The surface that this nanobody covered on its target, an S-adenosylmethionine decarboxylase proenzyme from the Patescibacteria group, was a face of beta strands edged by loops, with acidic side chains set among aromatic ones. No experiments were involved: all structures and binding effects were computed.

Target sequence: MITQRFHYIFDAWGISPKNLNNKKLVDSLLKDVSKICKMRIIGGPLVVQGMEYNPGISGFCIIDFSHISIHTFSGPGEVCVDIFSCKPFNPEEVKKYLLKKLKVKAKNLFFFQVNYPSRR

Starting nanobody: EVQLQESGGGLVQAGGSLRLSCAASGSISSAFRMGWYRQAPGKQREVVAVIYSNGQTGYVDSVKGRFTISRDNAKNTVYLQMNSLKPEDTAVYYCNVRWSASGAFFEWGKGTLVTVSS

A model of the two together, with the target as the first chain:
Amino acid sequence: MITQRFHYIFDAWGISPKNLNNKKLVDSLLKDVSKICKMRIIGGPLVVQGMEYNPGISGFCIIDFSHISIHTFSGPGEVCVDIFSCKPFNPEEVKKYLLKKLKVKAKNLFFFQVNYPSRR
Amino acid sequence: EVQLQESGGGLVQAGGSLRLSCAASGSISSAFRMGWYRQAPGKQREVVAVIYSNGQTGYVDSVKGRFTISRDNAKNTVYLQMNSLKPEDTAVYYCNVRWSASGAFFEWGKGTLVTVSS
């Protein structure tokens, strides 16, 4: 049986920096993305403030068979979300949520599937 | 440690063109994202253009259609071609390399001044 890996990175820019240094925002993003992906958090969330030289908030949680990480970059007004899962999810639904939650334009958010070598 | 050095800035008349270069002292072929940012006097640093490891690019609205970001991995260099320059493009331009998606490993250049006269 072949193990499937669904791994997407979402990167957004042009976000107002006003709220990106906010642990509550990152905590809610982790919980909401988990729900959108129809996955349960079984570890965390762990949410910490980054170092002075790279200001922002970092968050992480373990979900069913997988994990989610989120990093905000409060200086330049950017957010990166990394979702790794053994269960499929719809990245367009995650994008729609992030656009609304972060108040960012669609053209300022890209997502990328991480491809893994074939096991054939 | 990788260092970034911008060049190509200067004084140019409105409607003119400049090409900025950002030379890295080490390999950029595996970098997750590279970008150009700018900071006008009294303003916050803002993103201008980004390029990802898969070749996708993004631009802020005010420069789209006028500016083009590109990379040359063999030369460890990132470029910003700036056409149809306007006085509001006047700023110090900074190169940024984000080695990982998480942002744990990144570098900023020292900046190059671009002045667009009317």

Numbering ran sequentially along each chain, without an antibody scheme. In the starting model, the binder's R33 (CDR1) and R98 (CDR3) formed salt bridges with the target's D11 and E78. Binder Y52 (CDR2) hydrogen-bonded to D11 and packed against it and the target's F110 and F112, while binder F32 (CDR1) lay on I9 and D11. The binder's V47 and V50 covered target W13, its Y37 met P76 and E78, and its D61 paired with K105 and K107.

Each step changed binder residues in the parent sequence, the best design up to that point.

In step 1, with Y52->R and A104->F, the binder was predicted to hold the target far more loosely. No reliable pose emerged. Arginine might seem a natural partner for target D11, but it removed the ring that had rested on F110 and F112. A104, in CDR3, had made no steady contact, and the effect of enlarging it could not be separated.

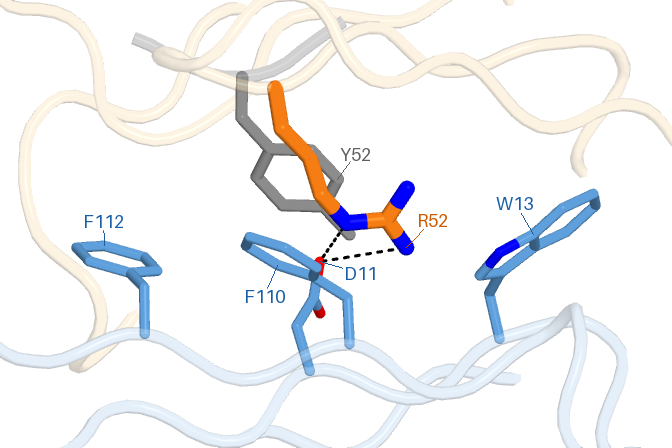
Y52->R beside target D11, W13, F110 and F112, with the old side chain gray, the new one orange and target residues blue. Throughout, dashed lines are the polar contacts of just the one model drawn; the text goes by what most predictions agree on, which may be fewer bonds.

Step 2 made F32->L, Y52->H and G58->E, and estimated affinity fell far below that of the parent sequence. The model could not place this variant with confidence. Both aromatic residues touching target D11 had been altered, and a charge had replaced a CDR2 glycine that grazed the target's hydrophobic W13 and F110.

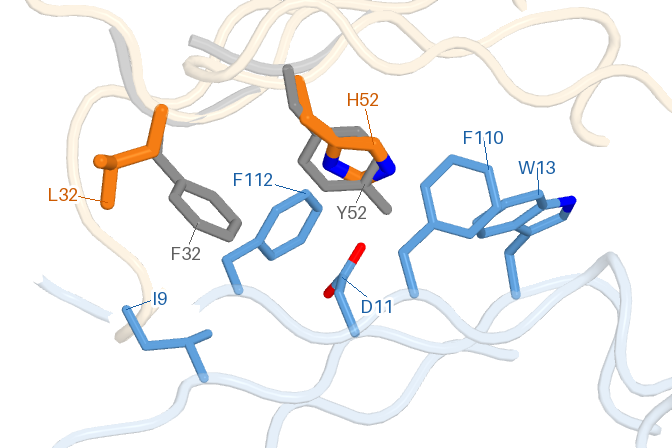
Y52->H and F32->L near target I9, D11, F110 and F112, with the variant laid onto the earlier design's pose.

With F32->Y, Y52->M and F106->H in step 3, predicted recognition of the target was much poorer. The binding mode was uncertain. Methionine could not reproduce the tyrosine's hydrogen bond to target D11. The other changes added polarity where phenylalanines had packed, F32 on target I9 and CDR3's F106 on the target's Y53 and N54.

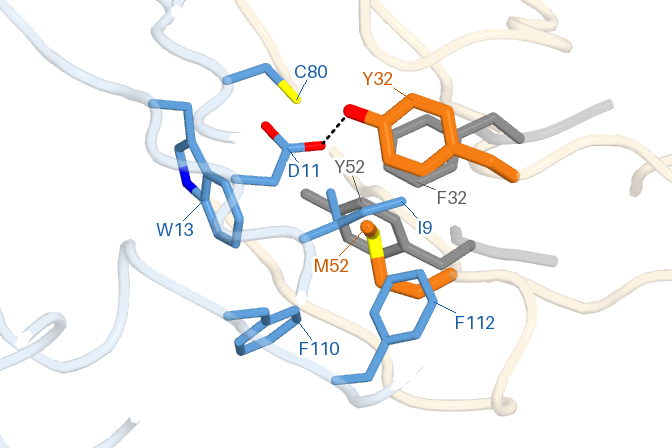
Y52->M and F32->Y with target I9, D11, F110 and F112.

The step 4 variant, R33->L with N54->D and S102->D, was one to drop, with much worse predicted binding and no dependable pose. Leucine could not form R33's salt bridges. Aspartates replaced the binder's N54 (CDR2), which had lain on target F112, and S102 (CDR3), which had lain on H71. Together these changes made the binder more negative opposite an acidic patch, a plausible cause.

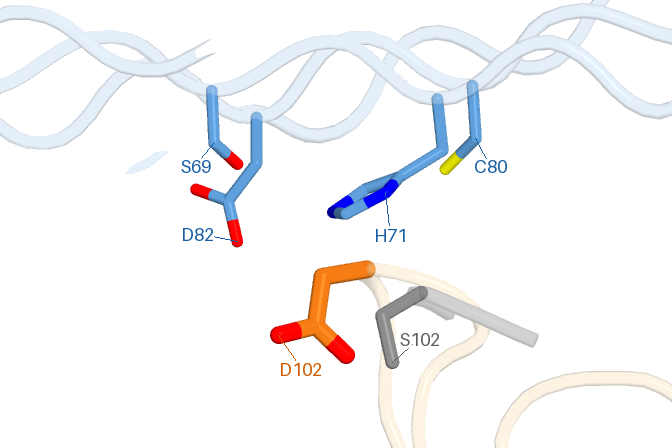
S102->D among target S69, H71, C80 and D82.

Step 5 combined Y52->L, N54->D and S102->A, and modelled binding was far looser. No convincing complex formed. Leucine kept a hydrophobic group for target F110 and F112 but offered D11 no hydrogen bond, and the new aspartate again put charge by F112.

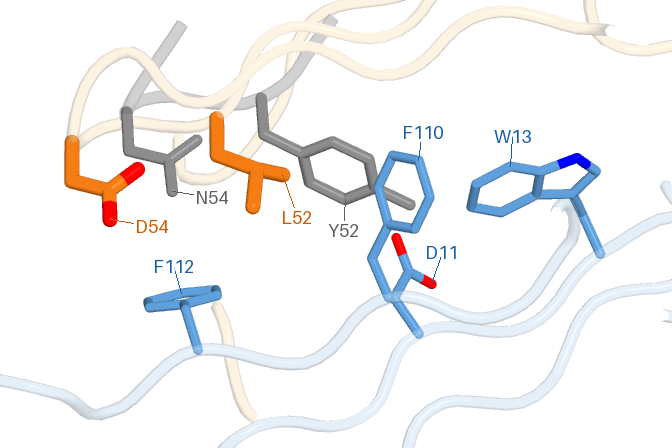
Y52->L and N54->D near target D11, W13, F110 and F112.

For Y52->N and S102->G in step 6, estimated affinity was higher than that of the parent sequence, and both changes were carried forward. The smaller residues only brushed the target, N52 at D11, F110 and F112, and G102 at H71 and F73. Binder F32 gained packing on target C80, R33 on E78 and V50 on F110. Binder R98 lost its bridge to D11, and Y37 and A101 lost packing on E78 and I9, respectively. Trimming the side chains may have let the binder settle differently, though neither change was tested alone.

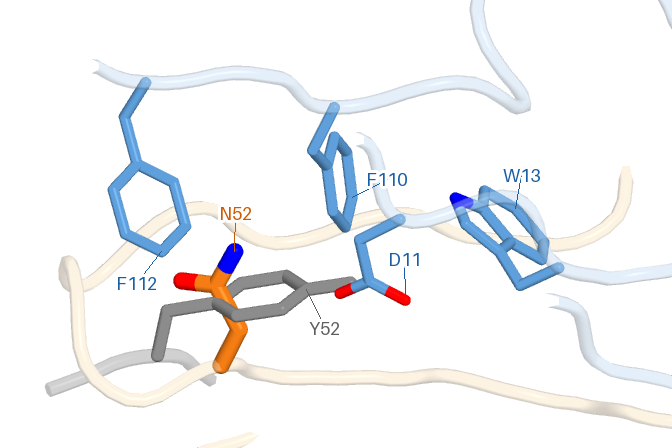
Y52->N facing target D11, W13, F110 and F112.

In step 7, F32->H and S53->N gave much poorer predicted recognition. H32 still packed on target I9 and D11 and added a hydrogen bond to D11, but lost C80. Position 53, in CDR2, grazed target F112 before and after, and binder A104 came off the target's N54, where it had packed in the parent sequence. The hydrogen bond perhaps failed to repay the cost of burying a more polar ring.

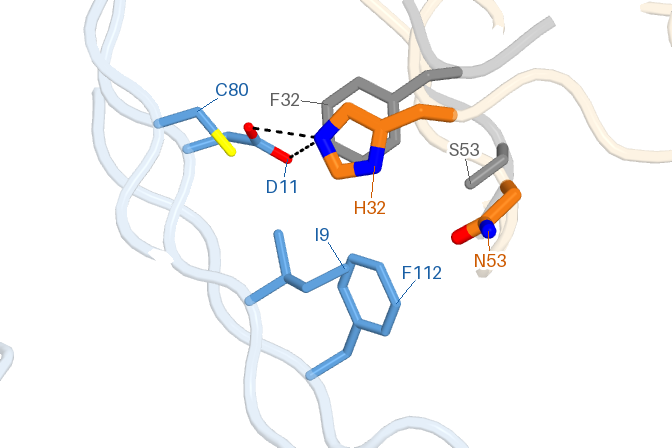
F32->H and S53->N with target I9, D11, C80 and F112.

Step 8, Y59->W with G103->A, was discarded for much worse computed binding. In CDR2, W59 made a backbone hydrogen bond to target K107, which the tyrosine had hardly reached, and binder R98 regained its bridge to D11. In CDR3, however, A103 merely skimmed F73, losing the glycine's backbone hydrogen bond to the target's N54, and binder F106 left that residue too. The loop may have needed glycine's flexibility there.

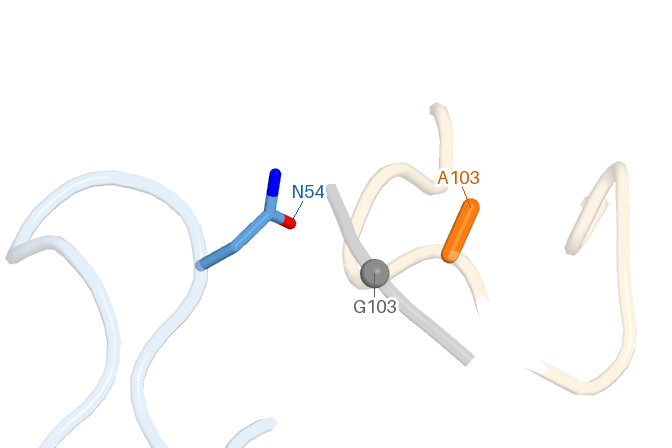
G103->A beside the target's N54.

With N52->R, G102->S and A104->G in step 9, the binder was expected to attach far more loosely. Its pose was unresolved. A long, charged side chain replaced the small one beside target D11, F110 and F112, serine returned near H71, and the methyl group that had packed on the target's N54 was removed.

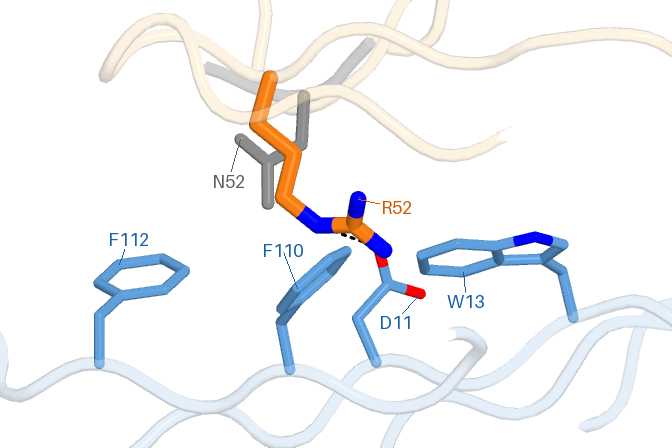
N52->R near target D11, W13, F110 and F112.

Step 10 made R33->K, N52->Y and Y59->H, and estimated affinity rose above that of the parent sequence, which this variant replaced. K33 kept the salt bridges to target D11 and E78. The restored Y52 hydrogen-bonded to D11 and packed on it and F110, while H59 made a backbone hydrogen bond to K107. Binder R98 bridged to D11 again and A101 returned to I9, although F32 left C80, and V50 and Q56 left F110. Fuller pairing of target D11 may have helped, but no single change could be credited. The return of tyrosine also suggested that G102 had been the useful part of step 6.

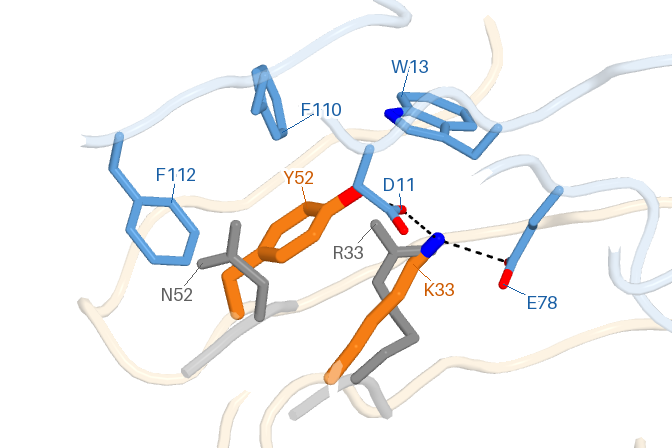
R33->K and N52->Y with target D11, E78, F110 and F112.

After A101->R and A104->T in step 11, modelled recognition was much poorer. In CDR3, R101 packed on target I9 as alanine had, without forming a salt bridge, and T104 lost the contact with the target's N54. Binder Y37 gained packing on E78, but K33 lost its own, F32 came off D11 and R98 lost its bridge to D11. The larger side chains may have shifted the binder against the acidic pair.

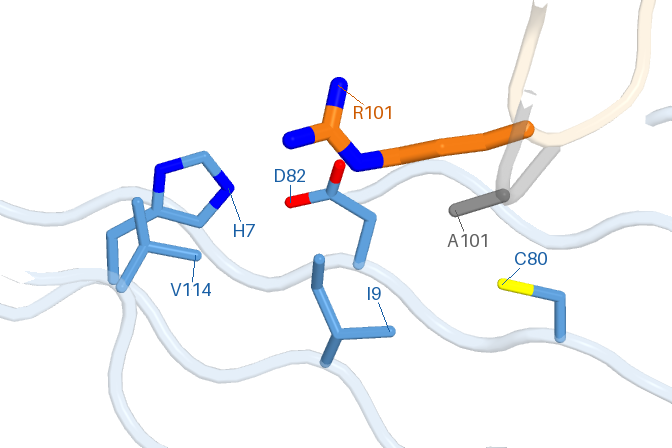
A101->R among target H7, I9, C80, D82 and V114.

The step 12 variant, K33->Y with Y52->D and G58->S, was set aside, its predicted binding much worse. It had no trustworthy pose. Removing the positive charge that paired with target D11 and E78, while placing a negative one beside D11, probably made the electrostatics unfavorable. G58 had only grazed target W13, and the serine's part was unknown.

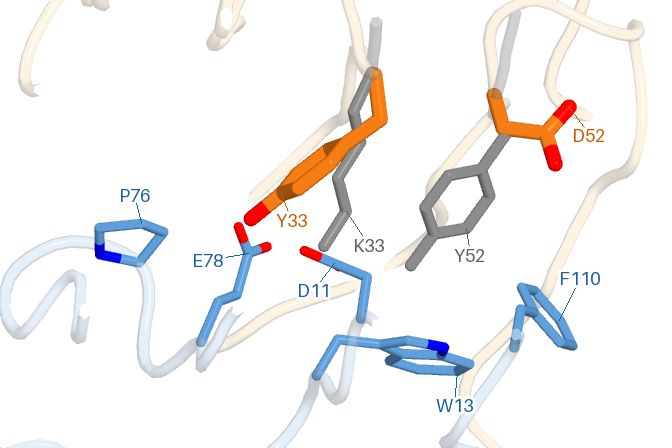
K33->Y and Y52->D near target D11, W13, E78 and F110, with the variant laid onto the earlier design's pose.

Step 13 introduced Y52->F, G102->R and G103->H, and the computed hold on the target was far looser. The binder could not be positioned reliably. Phenylalanine lacked only the hydroxyl that had bonded to target D11, but this was no clean test of that bond, since bulky residues also replaced both CDR3 glycines near target F73.

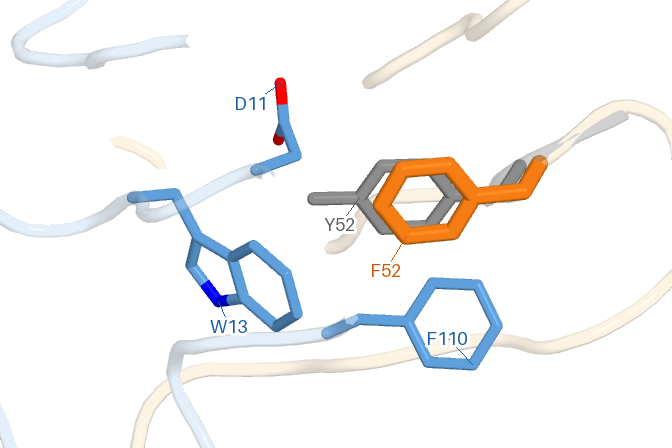
Y52->F beside target D11, W13 and F110.

For K33->R, Y52->R and G102->F in step 14, estimated affinity was far lower than that of the parent sequence. Again the model found no secure pose. R33 had paired with the target's acids in earlier designs, so the likelier causes were R52, replacing the ring on target F110, or F102, possibly crowding H71, F73 and C80.

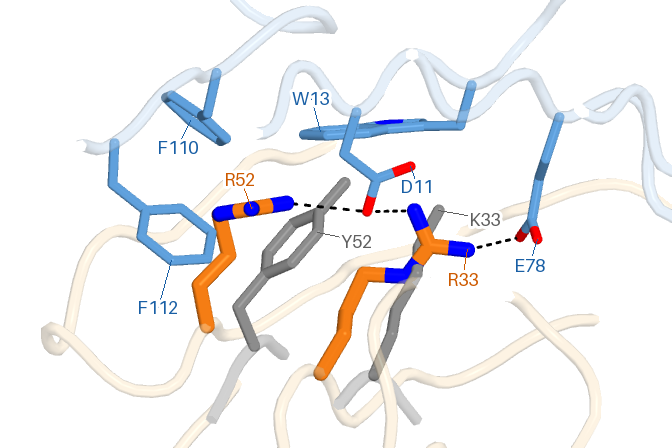
Y52->R and K33->R with target D11, W13, E78, F110 and F112.

In step 15, N54->W and T57->M, both in CDR2, left predicted recognition much poorer. W54 packed on target F112, which the asparagine had by then only skimmed, and position 57 stayed marginal to F110. Binder Q56 gained packing on F110, but F32 lost I9 and K33 lost its packing on E78. Added bulk at the edge may have loosened the center, though the contacts did not clearly explain so large a loss.

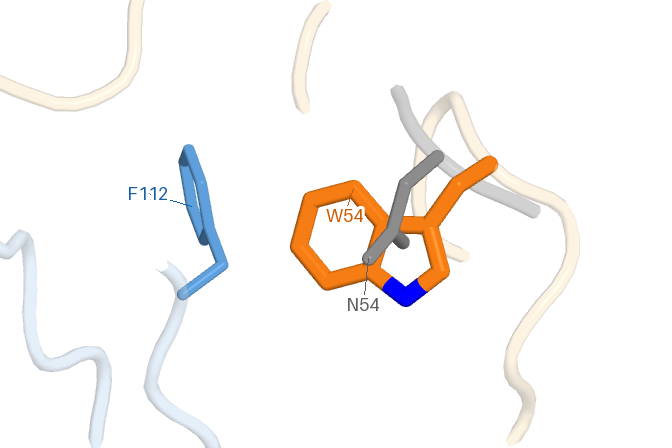
N54->W against target F112.

Step 16, K33->R with F106->W, was dropped for much worse expected binding. R33 kept the salt bridges but not the lysine's packing on target E78. W106 packed on target F73 and P76, whereas the phenylalanine had lain on the target's N54, and the binder's framework residues Y37 and W108 both lost P76. The larger ring seemed to have displaced them, although the arginine could have contributed.

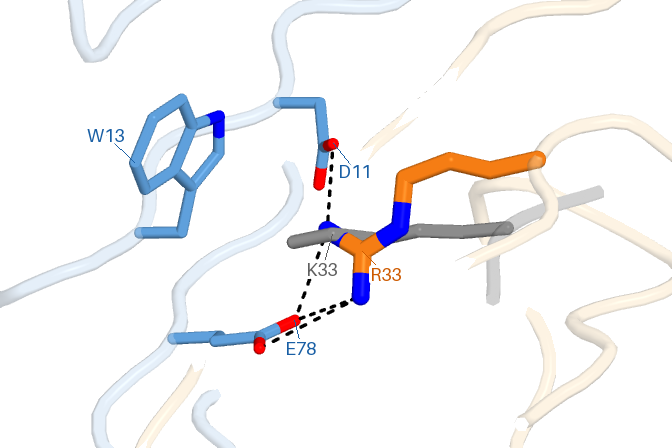
K33->R facing target D11, W13 and E78.

With F32->I, G102->L and G103->D in step 17, predicted binding was far looser. I32 kept the phenylalanine's packing on target I9 and F112 but not on D11. L102 only brushed S69, H71 and the acidic D82, and D103 brushed H71 and F73. Binder K33 shifted its packing from E78 to D11, while Y37 gained packing on E78 and Q56 on F110. The side chains replacing the glycines thus made no firm contact and may have constrained the loop.

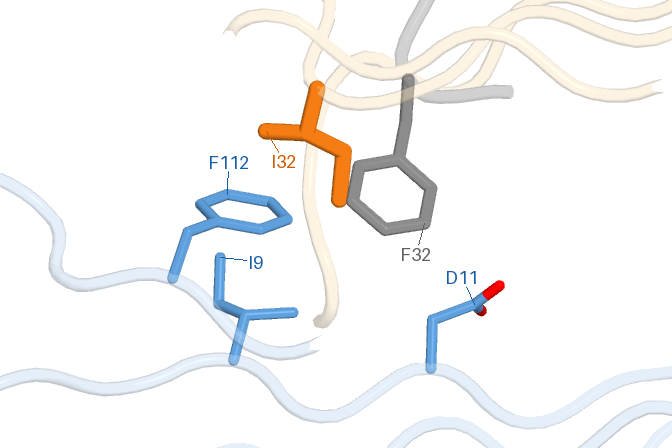
F32->I with target I9, D11 and F112.

Step 18 made Y52->H and A104->I, and estimated affinity was far below that of the parent sequence. H52 reproduced the tyrosine's hydrogen bond and packing, but I104 only grazed the target's Y53 and N54, losing alanine's firmer contact. The surroundings shifted much as in step 11: binder R98 lost its bridge to D11, F32 left D11 and K33 lost packing on E78, despite new packing by K33 on D11, Y37 on E78 and Q56 on F110. Both variants had a branched residue at 104, which suggested, without proving, that it fitted poorly.

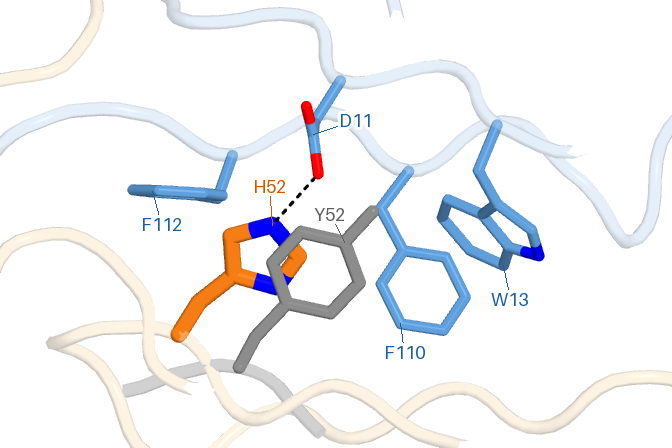
Y52->H beside target D11, W13, F110 and F112.

The best design overall came from step 10 and differed from the start by R33->K, Y59->H and S102->G. It was predicted to bind better than the start, with moderate confidence in the modelled interface.

Final nanobody: EVQLQESGGGLVQAGGSLRLSCAASGSISSAFKMGWYRQAPGKQREVVAVIYSNGQTGHVDSVKGRFTISRDNAKNTVYLQMNSLKPEDTAVYYCNVRWSAGGAFFEWGKGTLVTVSS

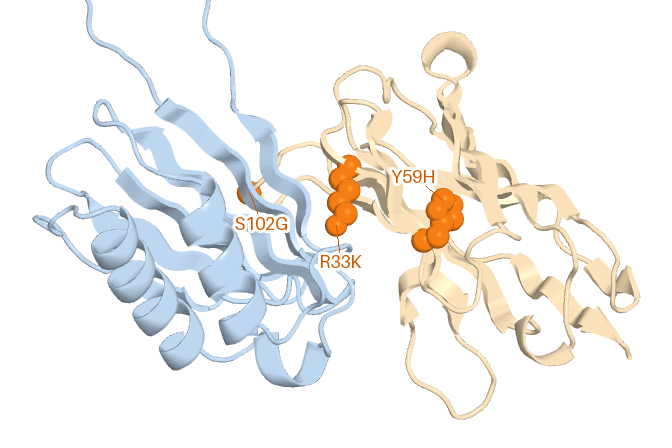
The whole final complex, with the target pale blue, the binder pale orange and the side chains that differ from the start as orange spheres.

The predictions favored a binder that met the target's D11 and E78 with positive side chains at 33 and 98, supported by Y37 hydrogen-bonding to E78. Around that center they favored binder F32 over target I9 and F112, and Y52 bonding to D11 while resting on F110, although asparagine at 52 was tolerated alongside G102. The binder's V47 and V50 covered target W13, its Y37 and W108 held P76, its D61 paired with K105 and K107, and its H59 made a backbone hydrogen bond to K107. In CDR3, the favored residues were small ones from 101 to 104, with glycines at 102 and 103, and F106 against the target's N54.

Because changes always came in groups, the warnings were inferences. The predictions argued against removing the positive charge at binder position 33, placing a charge of either sign at 52, replacing F32, adding acidic residues near the interface, and enlarging the CDR3 tip or F106. A new local contact was a poor guide to predicted binding when established contacts were lost elsewhere.